# Side-chain replacements in a nanobody against CutA

Our target is the divalent-cation tolerance protein CutA from Tsuneonella.

Target sequence: MSLGAPALIWTPVDTAENARNLAISIVGSGLAACANVIGPIESHFVWKGAMQRSEEYGVLIKLDARTLDAAVAMVEELHVYDVPVVIGWRADSAPPATLAFLAYGLD

Starting nanobody, numbered sequentially along the chain: QVQLQESGGGLVQPGGSLRLSCAASGSISSKDIVGWYRQAPGKQREPVAISFSRSKTAYAEPVKGRFTISRDNAQNKVYLQMNSLKPEDTAVYYCWLLDKRTLTFSWGQGTQVTVSS

Structure prediction before any mutation:
């Protein structure tokens, strides 16, 4: 159970097409079981002292925690931004069927 | 598509070392992502080591400090140096490559590593 804990990665990207390509690539790498493309989203942030607004697309990646650090690194590598926001975290709970799917999605 | 062929597997005692080699049929670009996965009997395939385009690497926790991935793009080769081998490292080891331009994965045929106590 603890060795197969669930994990997630969140990263926004500029277009639906780029989000789709990232999702396909991370699942195709075998590092993650699945990924959702969520969007459009409205992003708010400060850049060089000014408030910015943009339309982005989120990629939510679901995986086994054993591959989390490698998957975060792969998402950063595949990302179209020079300095992307990529956040991964371990989750505390999932039912056994979900844990099995996350662990066996590497097949 | 690049074809990959692993070599260097074999039988080794615990504490021993092996160096796996992966030959690519085409050029390996500095932008390509390369790595090694392994699959033990009755287990799922798992990542072992990944070499990203800017000399950044990632390792699975059980192999950190013991295994080193390297690449020789001029010779179209990828290597995995495996030191301090343990029975748990027994698996078929697969080389793989991701071409970032096409988002296409290539996988090798695998080479058996057996660490016998």
């Amino acid at each position: 159970m603890s060795l197969g804990a669930p994990a997630l990665i969140w990263t926004p990207v500029d277009t639906a097409e780029n989000a789709r390509n990232l999702a396909i690539s991370i699942v195709g790498s075998g590092l993650a079981a699945c990924a959702n493309v969520i969007g459009p989203i409205e992003s708010h942030f400060v850049w060089k002292g000014a408030m910015q607004r943009s339309e982005e697309y989120g990629v939510l990646i679901k995986l086994d925690a054993r591959t989390l650090d490698a998957a975060v690194a792969m998402v950063e590598e595949l990302h179209v931004y020079d300095v992307p926001v990529v956040i991964g975290w371990r989750a505390d709970s999932a039912p056994p069927a979900t844990l099995a799917f996350l662990a066996y999605g590497l097949d | 598509q690049v074809q990959l062929q692993e070599s260097g597997g074999g039988l080794v005692q615990p504490g021993g070392s092996l160096r796996l080699s992966c030959a690519a049929s085409g050029s390996i670009s500095s932008k390509d992502i390369v790595g090694w996965y392994r699959q033990a009997p009755g287990k799922q395939r798992e990542p072992v080591a990944i070499s990203f385009s800017r000399s950044k690497t990632a390792y699975a926790e059980p192999v950190k400090g013991r295994f080193t991935i390297s690449r020789d793009n001029a010779q179209n080769k990828v290597y995995l140096q495996m030191n301090s081998l343990k029975p748990e490292d027994t698996a078929v080891y697969y080389c793989w490559l991701l071409d970032k331009r096409t988002l296409t994965f290539s996988w090798g045929q695998g080479t058996q590593v057996t660490v016998s106590s």

Every structure and every effect on binding that we discuss is inferred by computation, and none is measured.

## K31V/I33V/K100R/F105P

We begin with K31V/I33V/K100R/F105P in the nanobody, and the predicted effect is strongly negative. In the starting design, I33 in CDR1 rests against the target's M74 and E77, while K31 has no lasting contact. In CDR3, K100 forms a salt bridge and a backbone hydrogen bond with target E77, and F105 covers target G28 and S29. The mutant cannot be placed reliably, so we cannot tell which loss matters. We keep the starting design.

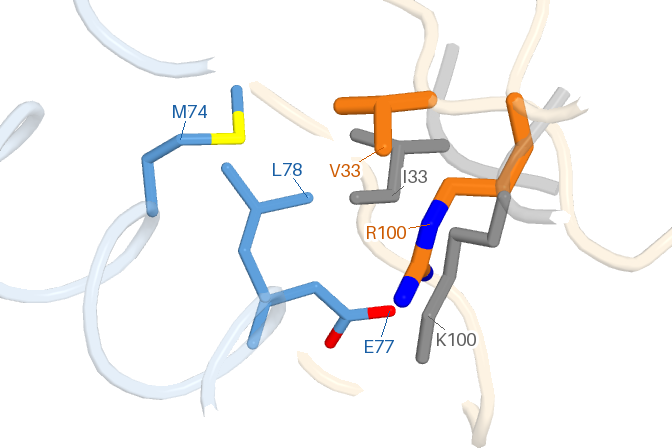
K100R and I33V beside target M74, E77 and L78, with old side chains in gray, new ones in orange and target residues in blue. Only one of the repeated predictions is pictured each time, with dashes for its possible hydrogen bonds; the discussion ignores those that don't recur across predictions.

## I33Y/L103Y

For I33Y/L103Y, the predicted effect is also strongly negative. Tyrosines replace the isoleucine against target M74 and E77 and the CDR3 leucine against target N21. Each adds a ring and a hydroxyl that needs water or a partner. Either might fit poorly, but no dependable model of the complex emerges to show us.

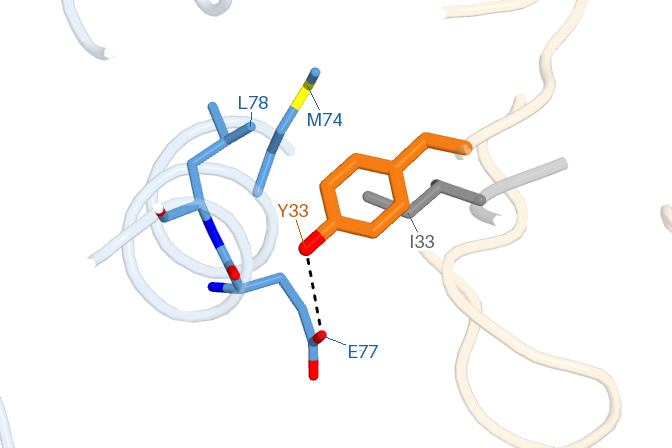
I33Y near target M74, E77 and L78.

## L103H/F105Q

L103H/F105Q, both in CDR3, has a positive predicted effect. Histidine lies against target N21, as leucine did. Glutamine keeps the phenylalanine's contact with target G28 and S29 and adds a hydrogen bond to the backbone of target S25. Small residues leave this stretch of helix accessible, which plausibly suits an amide, although the histidine may contribute too. This becomes the best design so far.

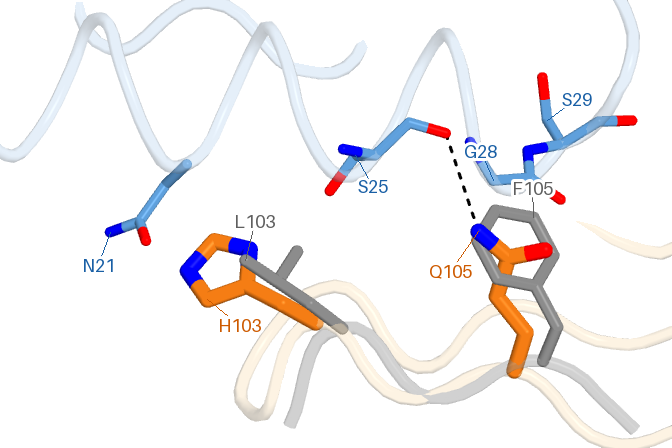
F105Q and L103H with target N21, S25, G28 and S29.

## I33D/A58I/H103L/Q105Y

With I33D/A58I/H103L/Q105Y, the predicted effect turns sharply negative. The nanobody binds in a different orientation. Its D33 leaves target M74 and E77 and only grazes S29 and G30, while position 58 in CDR2 loses target A70. Its L103 moves to target R66 and T67, and Y105 to target L31, M74 and E77. An aspartate beside a methionine and a glutamate is a likely mismatch, though it is not tested alone. We set the mutant aside.

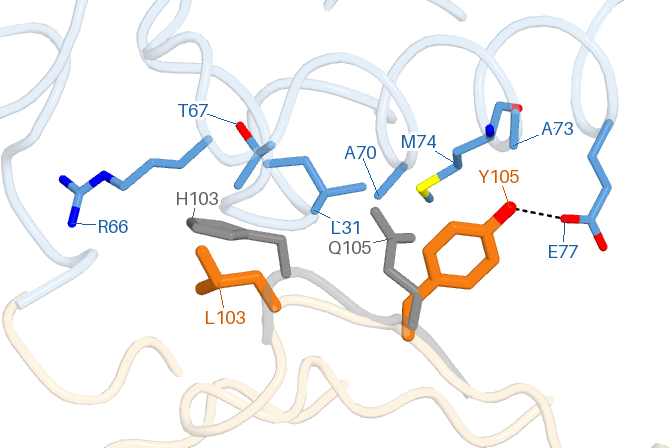
Q105Y and H103L, with the old binder laid onto the new pose, among target L31, R66, T67, M74 and E77.

## I33P/L98R

Next comes I33P/L98R, whose predicted effect is heavily negative. The binder's I33 was touching target M74 and E77, and its L98, in CDR3, was touching target L78. Proline constrains the backbone, and arginine brings a charge to a hydrophobic contact. Those are reasonable suspects, but the mutant's position on the target is too uncertain to check them.

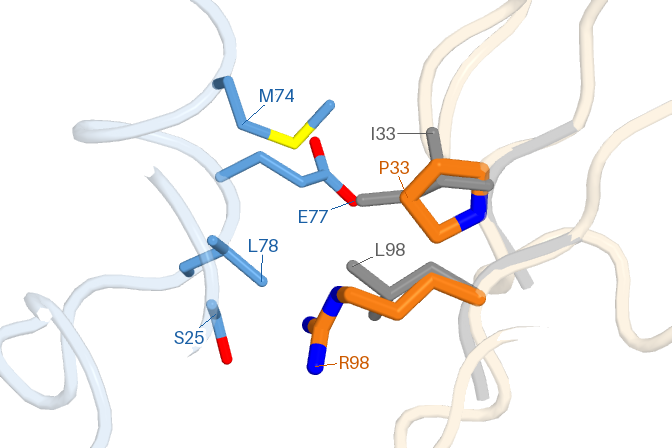
L98R and I33P, laid onto the earlier design's pose, near target S25, M74, E77 and L78.

## K31T/I33T/K100R/H103L

The predicted effect of K31T/I33T/K100R/H103L is strongly negative. The binder's K31 only brushed target E77, but I33 leaned on target M74 and E77, K100 paired with E77's charge, and H103 met target N21. Threonine offers less hydrophobic surface than isoleucine, which may weaken the M74 contact. With no trustworthy arrangement to inspect, that remains a guess.

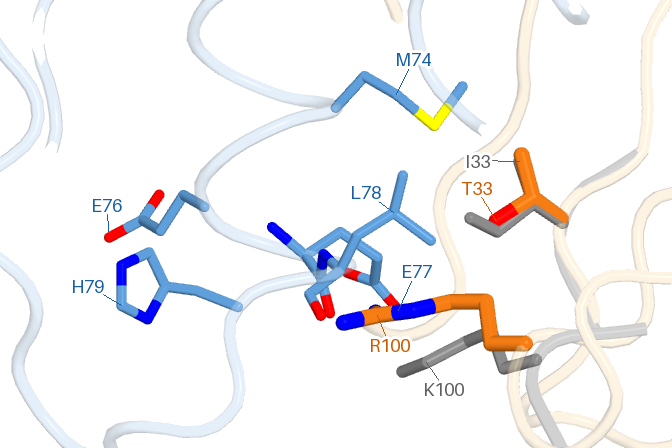
K100R and I33T, laid onto the earlier design's pose, beside target M74, E76, E77 and L78.

## I33F/K56R

Now take I33F/K56R: the predicted effect is positive. Phenylalanine keeps target M74 and E77 and extends to L78, presenting a broad nonpolar face to the helix. In CDR2, K56 formed a salt bridge with target E76. Arginine, with its wider charged head, bridges both E76 and E77 and lies against target A73.

Elsewhere, binder L98 gains target S25, while binder I50 loses target M74, and binder Q44 and S53 give up hydrogen bonds. The gains apparently outweigh the losses, though we cannot divide the credit. We carry both replacements forward in the best design so far.

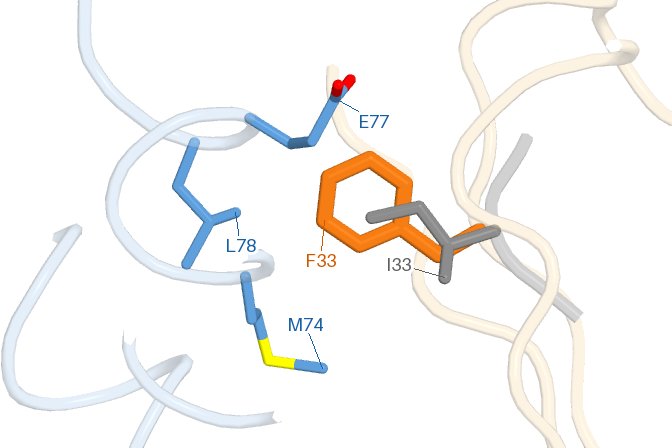
I33F against target M74, E77 and L78.

## I50A/R56Y/H103T/Q105S

I50A/R56Y/H103T/Q105S gives a large negative predicted effect. No convincing complex results, so we can only consider what is removed. Alanine shortens the CDR2 side chain touching target L31, and tyrosine cannot form salt bridges with target E76 and E77. Threonine and serine may be too short to keep the hydrogen bonds that H103 makes to target N21 and Q105 makes to the backbone of target S25 and S29.

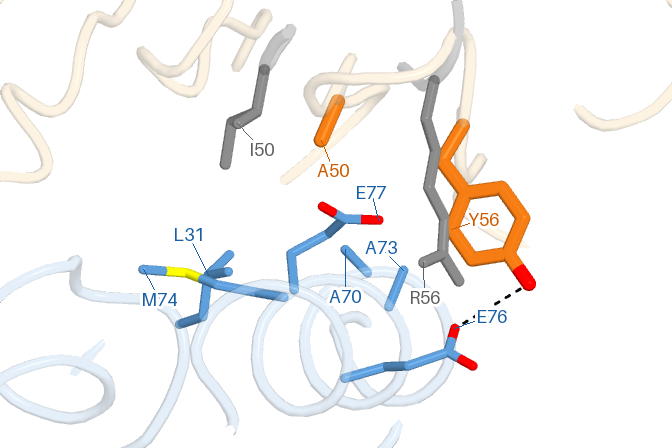
R56Y and I50A with target L31, A73, M74, E76 and E77.

## F33V/R56L

When we try F33V/R56L, the predicted effect is deeply negative. Valine has much less surface than phenylalanine to spread over target M74, E77 and L78, and leucine has no charge to offer target E76 and E77. Both changes plausibly loosen the grip on the same helix, although the mutant's placement is unresolved.

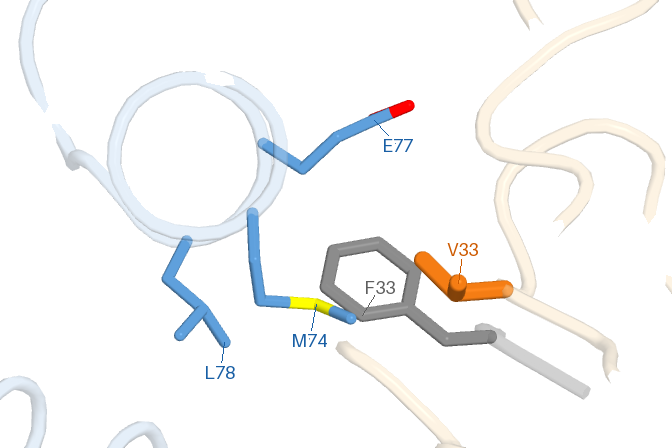
F33V beside target M74, E77 and L78.

## L98I/Q105H

L98I/Q105H likewise has a strongly negative predicted effect. The binder's L98 sat against target S25, whereas isoleucine, branching nearer the backbone, hardly reaches S25 or L78. Histidine at 105 touches target S25, G28 and S29 but makes none of glutamine's backbone hydrogen bonds. Binder H103 gains target L78 yet loses its bond to N21, and binder W96 loses target S29. This suggests that mere contact is a poor substitute for well-aligned hydrogen bonds here.

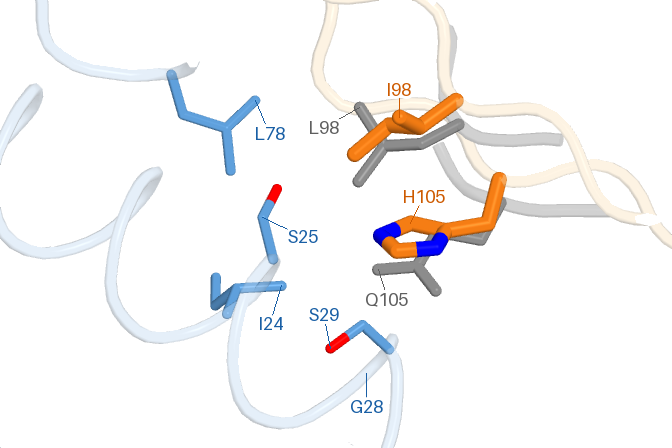
Q105H and L98I near target S25, G28, S29 and L78.

## F52I/W96F/L98F/H103Y

For F52I/W96F/L98F/H103Y, we find a large negative predicted effect. The nanobody shifts. In CDR2, position 52 keeps target M74 and E77 but trades A73 for L78, and in CDR3 the smaller ring at 96 loses target M74. Binder F98 moves from target S25 to G28, and Y103 from target N21 to I24. Even the unchanged binder F33 leaves target M74 and E77 for S25 and S29. The aromatic cluster around M74 seems to depend on its members' shapes.

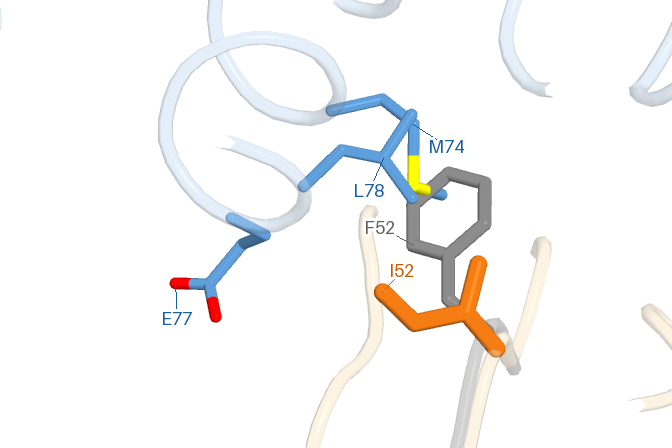
F52I, with the old binder laid onto the new pose, by target M74, E77 and L78.

## F33P/R56K/A58S/K100R

The predicted effect is far into the negative for F33P/R56K/A58S/K100R. The binder slides, with P33 retaining target E77 but losing M74 and L78. Lysine at 56 holds no lasting contact, while serine at 58 stays on target A70. Arginine at 100 forms a salt bridge with target E77 in place of lysine's backbone hydrogen bond and L78 contact. New CDR2 contacts with target A70, E76 and E77 apparently fail to compensate.

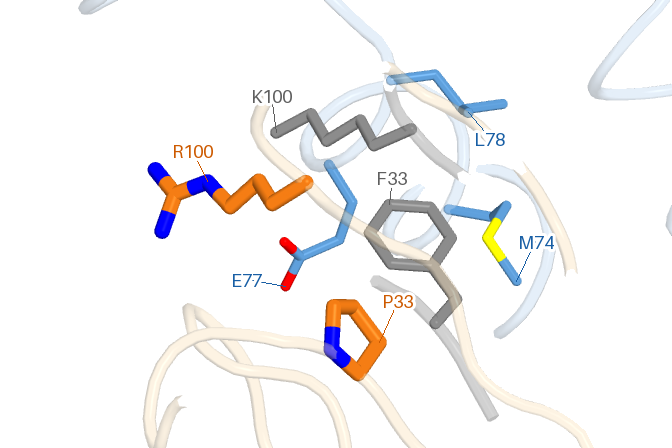
F33P and K100R with target M74, E77 and L78.

## F33P/K100R

F33P/K100R on its own still has a strongly negative predicted effect. This time P33 keeps target M74 and E77, and R100 makes both a salt bridge and a backbone hydrogen bond with E77. Yet neither reaches target L78, which both old side chains touched. Binder R56 also lifts off target A73, and binder P47 off target T67. Despite some gains elsewhere, an extra salt bridge does not appear to pay for the lost packing.

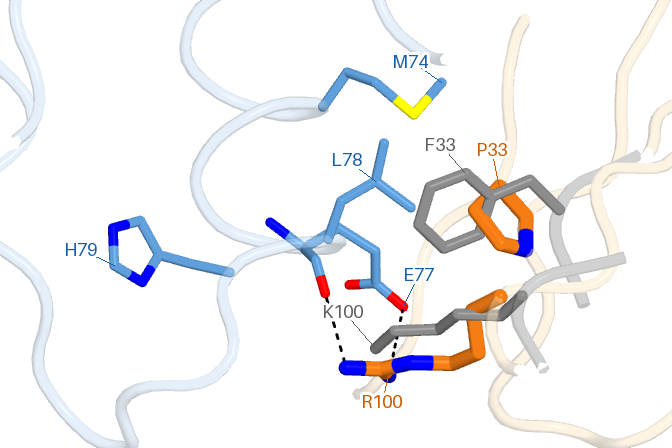
F33P and K100R near target M74, E77, L78 and H79.

## R56F/L98P

With R56F/L98P, the predicted effect is severely negative. Phenylalanine removes the charge facing target E76 and E77. Proline replaces the leucine against target S25 and, lacking a backbone NH, may distort CDR3. The modelling settles on no reliable placement, so both explanations stay tentative.

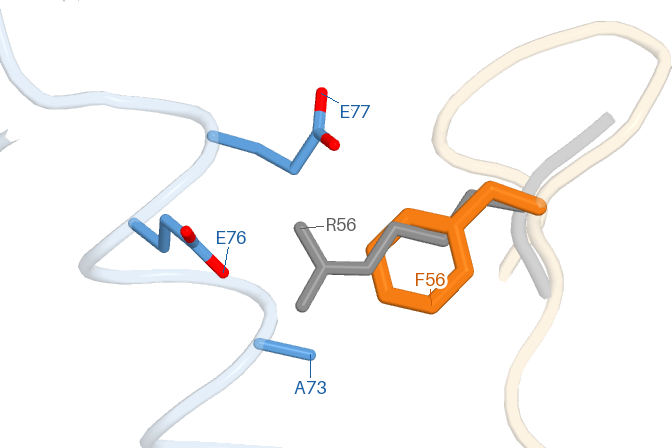
R56F, laid onto the earlier design's pose, beside target A73, E76 and E77.

## F33L/W96Q/K100Y/Q105N

F33L/W96Q/K100Y/Q105N produces a strongly negative predicted effect. It strips away the rings at 33 and 96 that touch target M74, and the lysine that bonds to the backbone of target E77. Asparagine keeps the amide at 105 but has less reach toward target S25 and S29. Any of these could matter, and there is no credible complex to distinguish them.

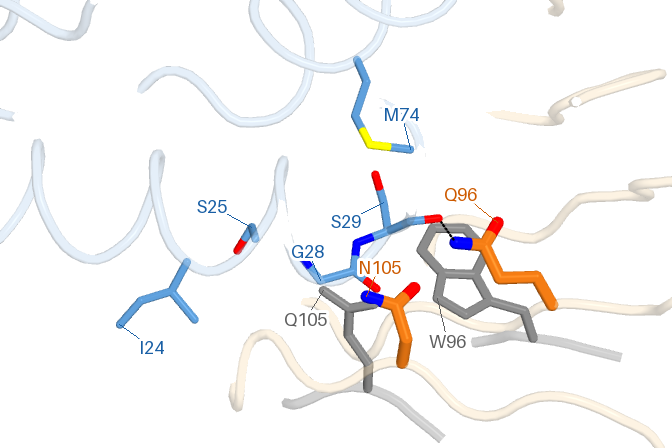
Q105N and W96Q with target S25, G28, S29 and M74.

## S53T/A58T/L98F/H103L

For S53T/A58T/L98F/H103L, the predicted effect is positive. In CDR2, S53 had no stable partner, whereas threonine touches and hydrogen-bonds to target E77. Position 58 stays on target A70. Phenylalanine at 98 keeps target S25 and adds M74 and L78, apparently filling the space between two helices. Leucine returns to 103, touching target N21 without histidine's hydrogen bond. Binder W96 loses target S29, and R56 lies less closely against target E77.

Notice that L98F and H103L each appear in earlier mutants with negative predicted effects, so their companions matter. We keep all four replacements in the best design so far, without crediting any one alone.

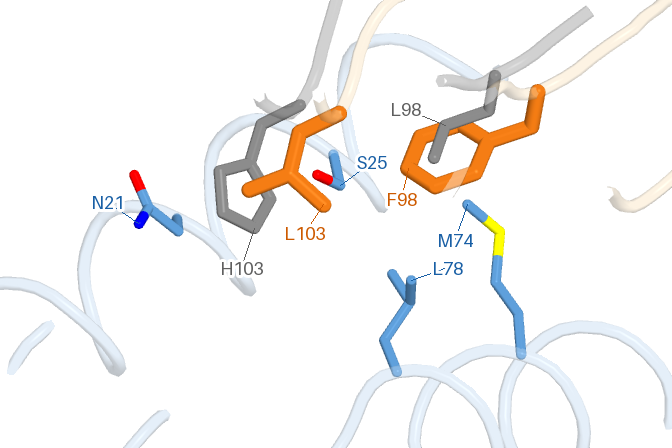
L98F and H103L among target N21, S25, M74 and L78.

## F33R/R56K

F33R/R56K has a steeply negative predicted effect. Arginine at 33 might seem a partner for target E77, but the phenylalanine it replaces also covers the hydrophobic M74 and L78. Lysine at 56 keeps the charge but may not span target E76 and E77 as arginine does. The mutant's binding mode stays undetermined, leaving the cause open.

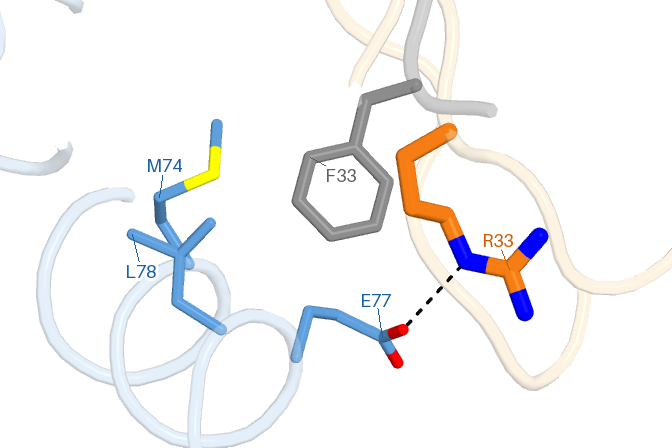
F33R next to target M74, E77 and L78.

## T53N/Q105K

The predicted effect of T53N/Q105K is negative, though more moderately so. Asparagine loses threonine's hydrogen bond and only skims target E77. Lysine leaves target S25 and G28 to lie along S29 and G30, and bonds to the backbone of the target's own G105. As the nanobody shifts, its framework gains contacts with target M1 and L106 but loses others, including Y37's hydrogen bond to the backbone of target S29. The original hydrogen bonds seem the better set, and we decline this mutant.

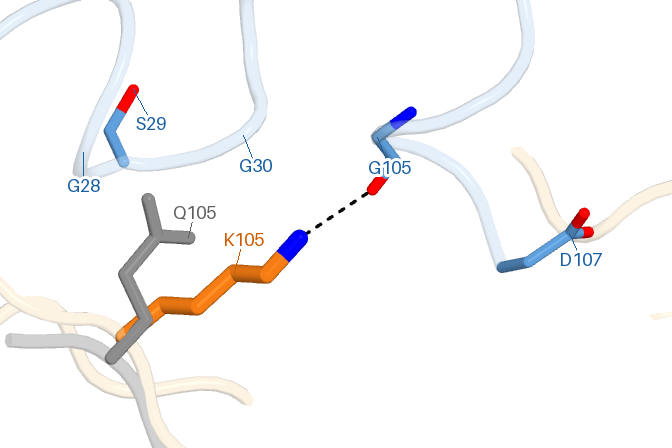
Q105K, with the old binder laid onto the new pose, near target G28, S29, G30, G105 and D107.

## I33F/S53T/K56R/A58T/L98F/F105Q

These replacements, relative to the start, make up the best design overall. Its predicted binding is far better than the starting nanobody's, and its interface is modelled with confidence.

Final sequence: QVQLQESGGGLVQPGGSLRLSCAASGSISSKDFVGWYRQAPGKQREPVAISFTRSRTTYAEPVKGRFTISRDNAQNKVYLQMNSLKPEDTAVYYCWLFDKRTLTQSWGQGTQVTVSS

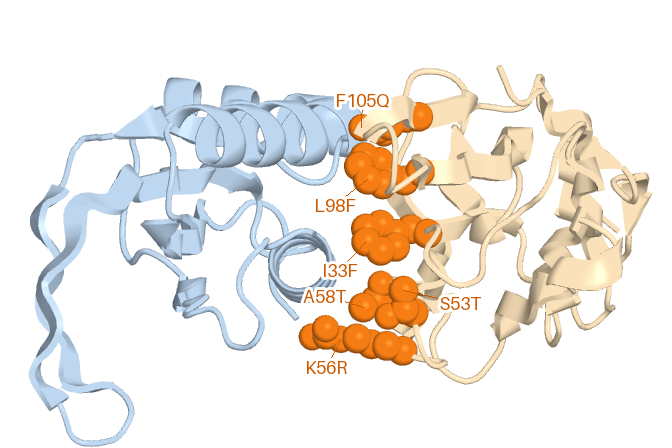
The whole final complex, with the target in pale blue, the binder in pale orange and side chains that differ from the start as orange spheres.

So what does CutA want from a binder? The predictions favor aromatic cover over target M74, supplied by binder F33, F52, W96 and F98, with F33 and F98 extending to target L78. Beside this patch, they favor an arginine at binder position 56 to bridge target E76 and E77, and a threonine at 53 and a lysine at 100 to hydrogen-bond to E77's side chain and backbone, respectively.

On the other helix, they favor glutamine at binder position 105, bonding to the backbone of target S25, and accept leucine or histidine at 103 against target N21. Around the edge, binder Y37 bonds to the backbone of target S29, P47 and I50 cover target L31, and a small residue at 58 meets target A70.

The predictions argue against small, charged or hydroxyl-bearing residues at binder position 33, an uncharged residue at 56, proline at 33 or 98, and giving up K100 or Q105. Since every mutant changes several positions together, these preferences are inferences from combinations. Overall, they favor keeping target M74 and L78 covered while giving the neighboring glutamates and exposed backbone polar partners.